# Nanobody substitutions against the putative uridine kinase C227.14

The starting design was a nanobody (VHH) that could not be placed with confidence on its target, the putative uridine kinase C227.14 from *Schizosaccharomyces pombe*. All structures and outcomes here came from computational prediction, and none was measured in an assay.

Target sequence: MALQVDAPDVSSYDELYNRAVELLKHQQRVLIGLAGGPGSGKSTLCAILAKAWNERFGSEIVKIIPMDGFHYSLEELDRFDNPEKARALRGAEWTFDADLFYSLVRLMKKITDRELYAPSFDHAIGDPVVDDICVEPKNRILIFEGNYLLLNKPPWSDACKLYDIKAYLPVEHSVARARVAHRHLVSGLCATEEEAIERTDRNDMINLTFVEKNMVTPDIVLQQLRLKTVKTSSL

Starting nanobody: QWQLVESGGGLVQAGGSLRLSCTASGFTFSRYYMGWYRQTAGNEREWVAFITWGGKTTYADSVKGRFTISRDNAKNTVYLQMNSLKPEDTAVYYCAKELYGDAFDYWGQGTPVTVSS

Folding the sequences together gives this model.
């Protein structure tokens, strides 16, 4: 009994695509910083856009680099002054290695003629995986996506100077709250709906508000993805 | 603070070999790319090679097949094995925490290499 999406409406994002393609006429690589708070749907949107734009362009010109790979590892969090707090609040801005992220954005902007690597995050392990994402010269559009990409705080704000396009995906708080609480339940992070909602309010919704109040001005504000619903008996 | 110390340079005849070492001191060495650069007088530093924590390597075309970069993360050390050396390889070699362009903030002091014909 699941709602299945057959044909996402990607035409709402043509402005972003057209800006990126226009820049490719004058530079080898275009960096897009795509921010959205917890529950905004940014990861799903980026995956849909990458697929659609690669098909439209005729090659794998788009590569996605999620900010998730830049979490401090659990071992690193255990070396914090208050490890229990660090683990409990994982997902807050300070639980990410922002210096490493900024370093990689600089590298990806400057070096376009050879393979480079970025870390990913393995949700089954619950930790980053080094060198898991390969960025090749053919990947001329890089979409960095994450909560804090437009945060007006160094070094995140220094990375903003390197993005060619700053995009933001806003979300209604009630929608975000519901999405995040559901994810905590289905992932097994929380055993009950009440636990999931409480955790969401205590952590994720605080992080969402922090982003909204502390971001640089985006170049483009994106709309939520409109989905073409297929009515079936399944899921 | 980060500190990078290169060693292993010297004088060698063309066709010979040298192995450079770079030892880092400081916390978090393990999460950064490390690289080798070289510089001749009056010129900008030239990238030579770099290596990820996971051991993946990339080389400048001018040294590909002759130079091998490696690292020992337990010793906080990066190596550059230089074989089939040419007079054109004469330079001061620098180890760097990998941040192309602005890596000079984390450069070592350099080790000179002279390749005589």
């Amino acid at each position: 009994m699941a709602l299945q999406v057959d044909a996402p409406d990607v035409s709402s994002y043509d402005e972003l695509y057209n800006r990126a393609v226009e820049l490719l006429k004058h530079q080898q690589r275009v960096l897009i910083g795509l921010a959205g708070g917890p529950g905004s749907g940014k990861s799903t949107l980026c995956a849909i856009l990458a697929k659609a734009w690669n098909e439209r362009f005729g090659s794998e010109i788009v590569k996605i680099i999620p900010m998730d790979g830049f979490h401090y590892s659990l071992e690193e969090l255990d070396r914090f002054d208050n490890p229990e707090k660090a683990r409990a609040l994982r997902g807050a801005e300070w639980t990410f290695d922002a210096d490493l992220f900024y370093s990689l954005v600089r590298l990806m902007k400057k070096i376009t003629d050879r393979e480079l690597y970025a870390p990913s995050f393995d949700h089954a392990i619950g930790d980053p995986v080094v060198d898991d994402i390969c960025v090749e010269p053919k990947n001329r559009i890089l979409i960095f996506e994450g909560n804090y990409l437009l945060l007006n705080k160094p070094p995140w704000s220094d990375a903003c100077k390197l993005y060619d396009i700053k995009a933001y995906l806003p979300v209604e708080h009630s929608v975000a709250r519901a999405r995040v609480a559901h994810r905590h339940l289905v992932s097994g992070l929380c055993a009950t709906e009440e636990e999931a909602i409480e955790r969401t309010d205590r952590n994720d919704m605080i992080n969402l508000t922090f982003v909204e109040k502390n971001m640089v001005t985006p170049d483009i504000v994106l709309q939520q993805l409109r989905l073409k619903t297929v009515k079936t008996s399944s899921l | 603070q980060w500190q990078l110390v290169e060693s292993g340079g010297g004088l060698v005849q063309a066709g010979g070999s040298l192995r450079l070492s770079c030892t880092a001191s400081g916390f978090t060495f393990s999460r950064y790319y490390m690289g080798w650069y070289r510089q001749t007088a009056g010129n900008e530093r030239e990238w030579v090679a770099f290596i990820t924590w996971g051991g993946k390597t990339t080389y400048a075309d001018s040294v590909k097949g002759r130079f091998t970069i490696s690292r020992d993360n337990a010793k906080n050390t990066v190596y550059l094995q230089m074989n089939s050396l040419k007079p054109e390889d004469t330079a001061v070699y620098y180890c760097a925490k990998e941040l192309y362009g602005d890596a000079f903030d984390y450069w070592g002091q350099g080790t000179p290499v002279t390749v005589s014909s």

Residues are numbered sequentially along each chain, with no antibody numbering scheme. Each variant was made from the current lead, initially the starting design, and compared with it. All substitutions were in the binder, whose recognition loops are CDR1, CDR2 and CDR3.

## R31N

R31N in CDR1 left predicted affinity about the same. A short, neutral amide replaced a long, positively charged side chain and found no consistent partner on the target. Without a reliable starting pose, the arginine's earlier role was unknown. The starting design remained the current lead.

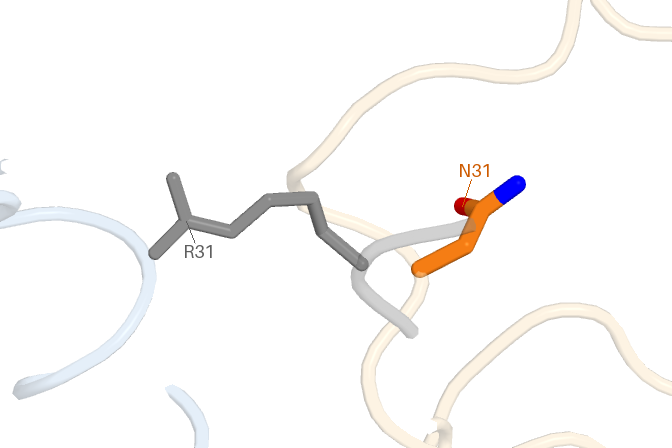
R31N, with the old binder laid onto the new pose, the old side chain gray and the new one orange; target residues, blue in close-ups, are too distant to appear here. Throughout, dashed lines are the polar contacts of just the one model drawn; the discussion ignores those that don't recur across predictions.

## W53F + Y100E

W53F + Y100E also made no appreciable difference in silico. The pair shrank an aromatic ring system in CDR2 and exchanged a CDR3 tyrosine for an acid. The binder's placement was uncertain both before and after, so contacts could not explain the result. Neither substitution was kept.

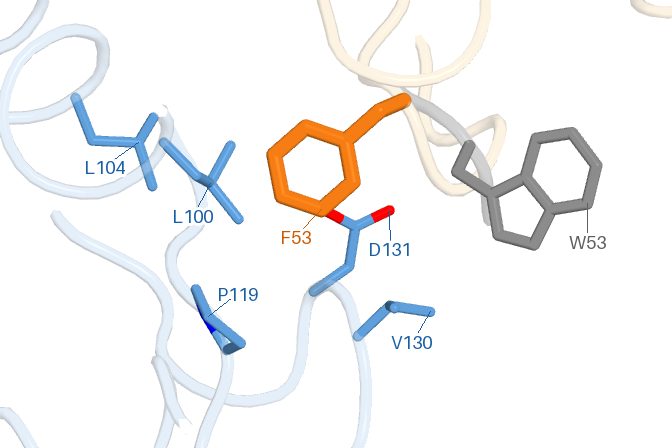
W53F, shown with target residues L100, L104, P119, V130 and D131.

## T58I + E98I + Y100E

T58I + E98I + Y100E outperformed the starting design in silico and became the current lead. The binder now had a defined pose. In CDR2, I58 lay against target R114, E115 and Y117. In CDR3, I98 met the target's helical L107, while E100 rested against target R106 and formed a salt bridge with it.

Isoleucine suits leucines, aromatic rings and the hydrocarbon stems of charged residues, so added nonpolar contact and a matched charge plausibly helped. The three substitutions arrived together, and none could be credited individually.

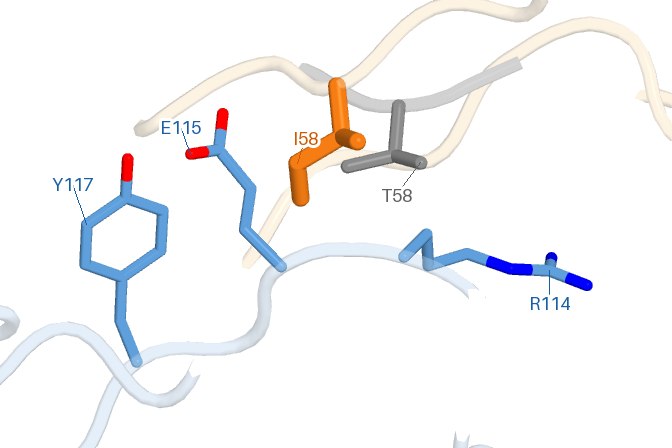
T58I, shown with target residues R114, E115 and Y117.

## S30R + A103D

With S30R + A103D, predicted affinity was essentially unchanged, and the pair was dropped. Neither original residue had held a steady contact, nor did the new D103. Binder R30 came near target R79, a potentially repulsive pairing, while binder E100 gained contact with target K110. These effects may have been small or may have offset each other.

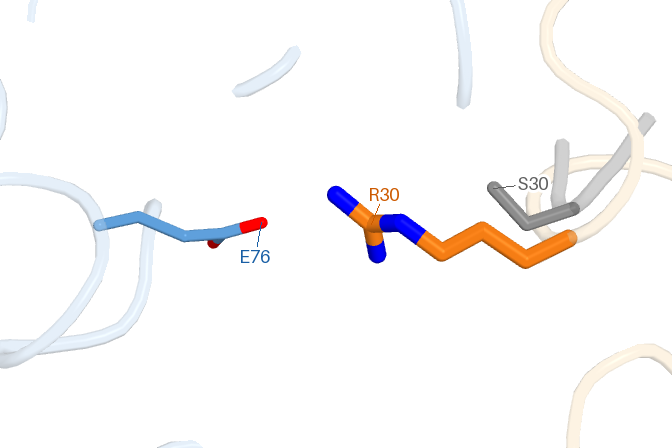
S30R, shown with target residue E76.

## L99P + G101P + D102G

L99P + G101P + D102G performed on a par with the current lead in silico and was not adopted. Binder L99 had leaned on target R106, and P99 reached both S103 and R106. Binder G101 had grazed target R106, L107, K110 and I111, whereas P101 brushed only R106. So did G102, replacing an aspartate with no stable partner.

Elsewhere, binder R31 gained contact with target Y72 and a salt bridge to E76. However, binder F50, W53 and K56 lost their respective contacts with target R114, L100 and D131. The CDR2 losses may have cancelled the gains.

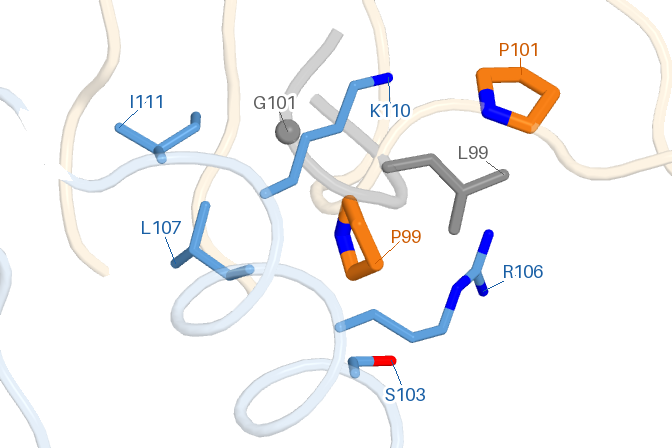
L99P + G101P, shown with target residues S103, R106, L107, K110 and I111.

## L99P + G101P

L99P + G101P, this time with D102 retained, gave a better predicted binder and became the current lead. Where binder L99 had contacted target R106, P99 lay against both R106 and L107. P101 kept only a glancing touch on target K110.

Proline restricts backbone motion, so the pair may have steadied CDR3 in a shape suited to the target helix. Comparison with the preceding variant suggested that D102G had erased the benefit in this particular loop, although the aspartate itself had shown no steady contact.

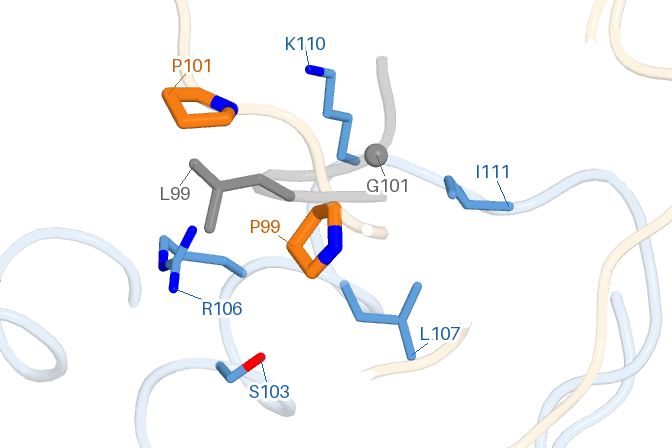
L99P + G101P, with S103, R106, L107, K110 and I111 of the target.

## R31K + F50M + T52R + I58Y

Predicted affinity was far lower with R31K + F50M + T52R + I58Y, and the variant was discarded. In the current lead, binder R31 formed salt bridges with target E76 and D97, and binder F50 sat against target I111, R114 and L116. Binder T52 contacted target Y117 and hydrogen-bonded to D131, while binder I58 lay along target R114, E115 and Y117.

After the substitutions, no reliable pose remained. Losing the ring at position 50, crowding positions 52 and 58, or altering the salt-bridge geometry at 31 could each have contributed.

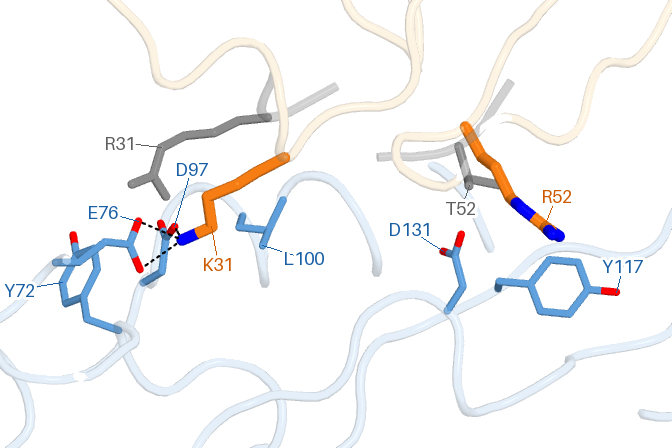
R31K + T52R, shown with target residues Y72, E76, D97, L100, Y117 and D131.

## R31F + Y33L + W53V

R31F + Y33L + W53V underperformed by a wide margin in silico and was also set aside. Beforehand, binder Y33 had contacted target L107 and L116 and hydrogen-bonded to the backbone of Y117. Binder W53 had covered target L100, L104 and P119. Afterwards, the nanobody could no longer be confidently positioned.

Phenylalanine cannot reproduce the salt bridges of binder R31, leucine lacks tyrosine's hydroxyl, and valine covers much less surface than tryptophan. Any of these losses might have mattered, and their effects could not be separated.

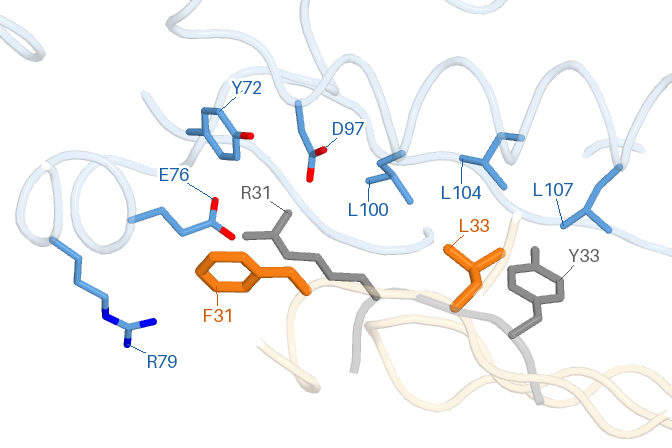
R31F + Y33L, shown with target residues including E76, D97, L100, L104 and L107.

## K97A + D102T + A103G + F104Y

The CDR3 set K97A + D102T + A103G + F104Y was computed to be slightly favorable and was carried forward. None of these positions had engaged the target steadily, and afterwards only G103 skimmed target R106.

Their neighbors' contacts did shift. Binder P99 traded target L107 for S103, and binder E100 gained a backbone hydrogen bond to target R106. The small benefit was therefore probably indirect, arising from loop shape.

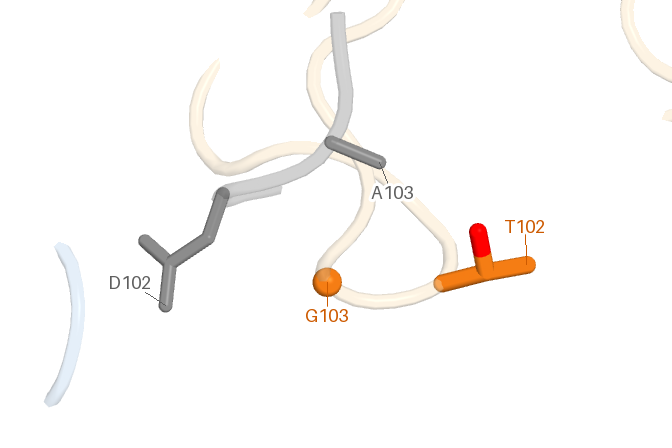
D102T + A103G, with the old binder laid onto the new pose and no target residue near enough to draw.

## T102G + G103E

T102G + G103E was computed to be roughly neutral, so the current lead stood. Binder position 102 acquired a faint contact with target R106 as position 103 lost one. The new glutamate found no lasting partner, consistent with these positions lying at the edge of the interface.

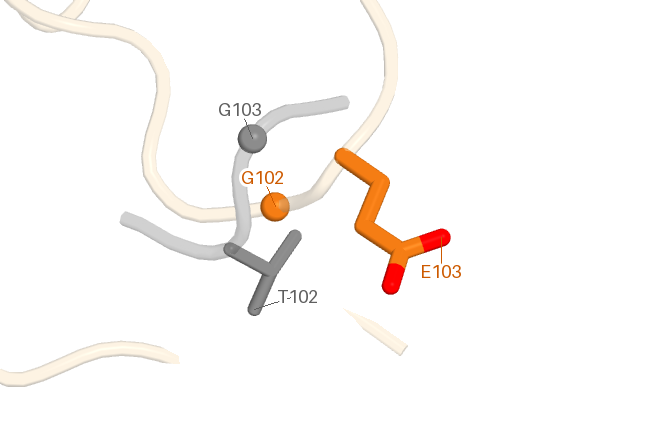
T102G + G103E, with no target residue close enough to be shown.

## I98F + T102G + G103D

I98F + T102G + G103D produced a poorer predicted binder and was not kept. In the current lead, binder I98 only lightly touched target L107 and I111, whereas F98 pressed against I111. Binder G102 added a backbone hydrogen bond to target R106, and D103 had no regular partner.

These added contacts did not explain the decline. Since the similar T102G + G103E had been tolerated, the bulkier ring was a reasonable suspect, but it was not tested alone.

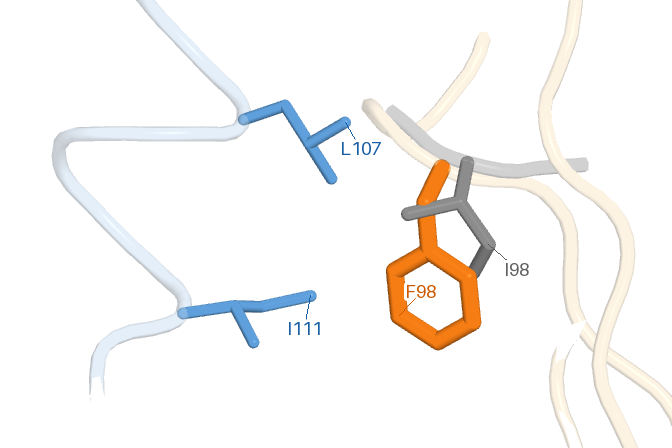
I98F, shown with target residues L107 and I111.

## F50W + T102G + G103D

F50W + T102G + G103D underperformed in silico, leaving the current lead in place. Binder W50 met the same target residues as F50 had: I111, R114 and L116. G102 again made a backbone hydrogen bond to target R106, and D103 stayed unengaged. Binder R31 gained contacts with target D99 and S103, and binder P99 regained target L107.

Once more, extra contacts did not mean higher predicted affinity. Tryptophan may have fitted less comfortably, although the T102G + G103D pair shared with the preceding variant could also have been responsible.

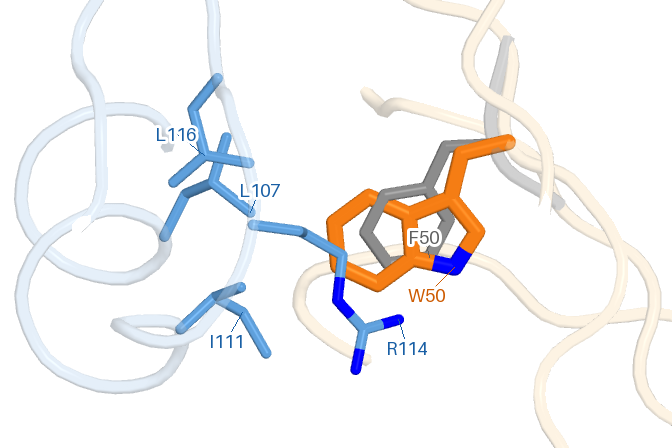
F50W, shown with target residues L107, I111, R114 and L116.

## S30R + G103D

Predicted affinity hardly moved with S30R + G103D, and neither substitution was retained. Unlike the serine, binder R30 formed a salt bridge with target D97, while D103 lost glycine's light touch on target R106. Binder R31 picked up target D99 and S103, and a backbone hydrogen bond to target D131 passed from binder G54 to K56. Surface salt bridges compete with water, which may be why the new one brought no clear benefit.

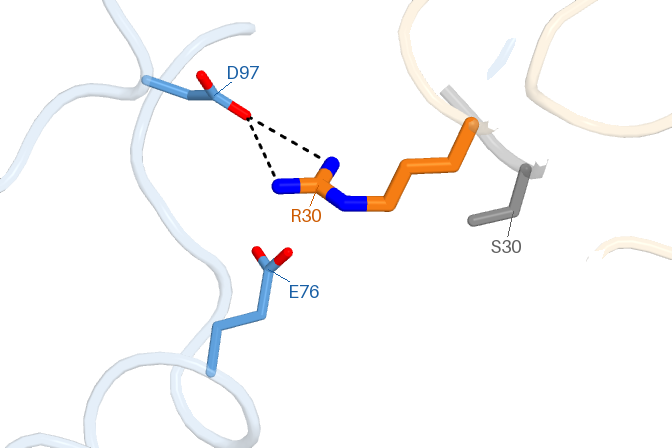
S30R, shown with target residues E76 and D97.

## W53F + T102G

W53F + T102G roughly matched the current lead in silico and did not replace it. Binder F53 preserved tryptophan's contacts with target L100 and L104 but lost F70, and position 102 remained without a steady partner. Binder R31 gained target D99 and S103, binder I98 settled against target I111, and binder G54 lost its hydrogen bond to target D131. A smaller aromatic ring appeared sufficient for the leucine patch.

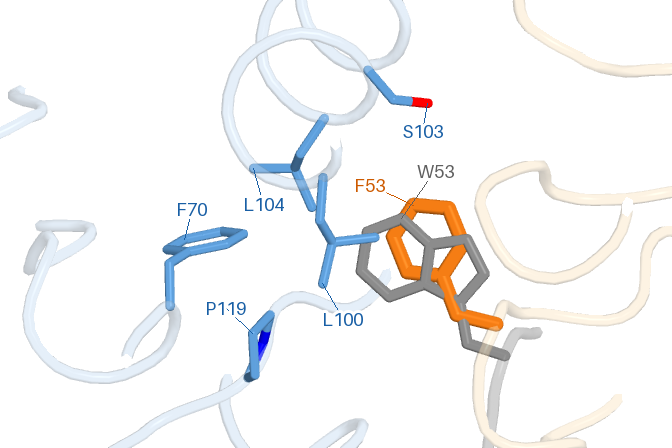
W53F, shown with target residues F70, L100, S103, L104 and P119.

## The resulting design and what the target wants

The best design overall carried T58I + K97A + E98I + L99P + Y100E + G101P + D102T + A103G + F104Y. It was a far better predicted binder than the start, with a moderately confident modelled interface.

Final sequence: QWQLVESGGGLVQAGGSLRLSCTASGFTFSRYYMGWYRQTAGNEREWVAFITWGGKTIYADSVKGRFTISRDNAKNTVYLQMNSLKPEDTAVYYCAAIPEPTGYDYWGQGTPVTVSS

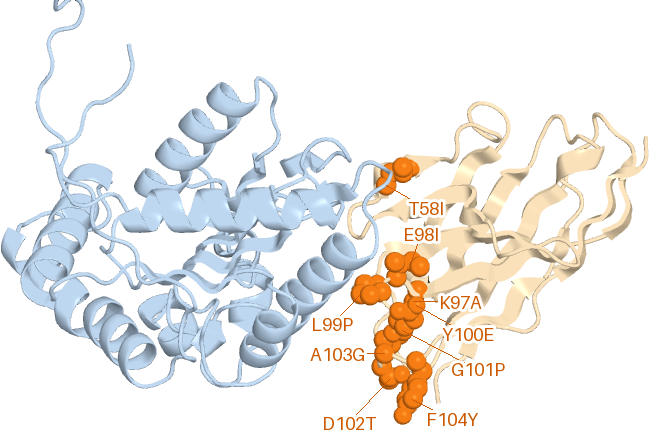
The whole final complex, with the target pale blue, the binder pale orange and side chains that differ from the start as orange spheres.

The predictions favored aromatic binder residues over the target's hydrophobic surface. Binder Y33 covered target L107 and L116 while hydrogen-bonding to the Y117 backbone, and binder F50 met target I111, R114 and L116. Tryptophan or phenylalanine at binder position 53 covered target L100 and L104. Alongside them, binder I58 lay on target E115 and Y117, and framework W47 on target R114.

Polar contacts bordered this patch. Binder R31 paired with target D97, while the small T52 and G54, together with K56, engaged target D131. In CDR3, the predictions favored isoleucine at 98 and prolines at 99 and 101 flanking an acid. That acid, E100, ended with a salt bridge to target K110 and a backbone hydrogen bond to target R106.

The predictions argued most strongly against replacing several CDR1 and CDR2 contact residues at once. More tentatively, they disfavored larger side chains at binder positions 50 and 98, each tested only alongside T102G + G103D. Extra charge at binder position 30 or 103 offered no predicted advantage.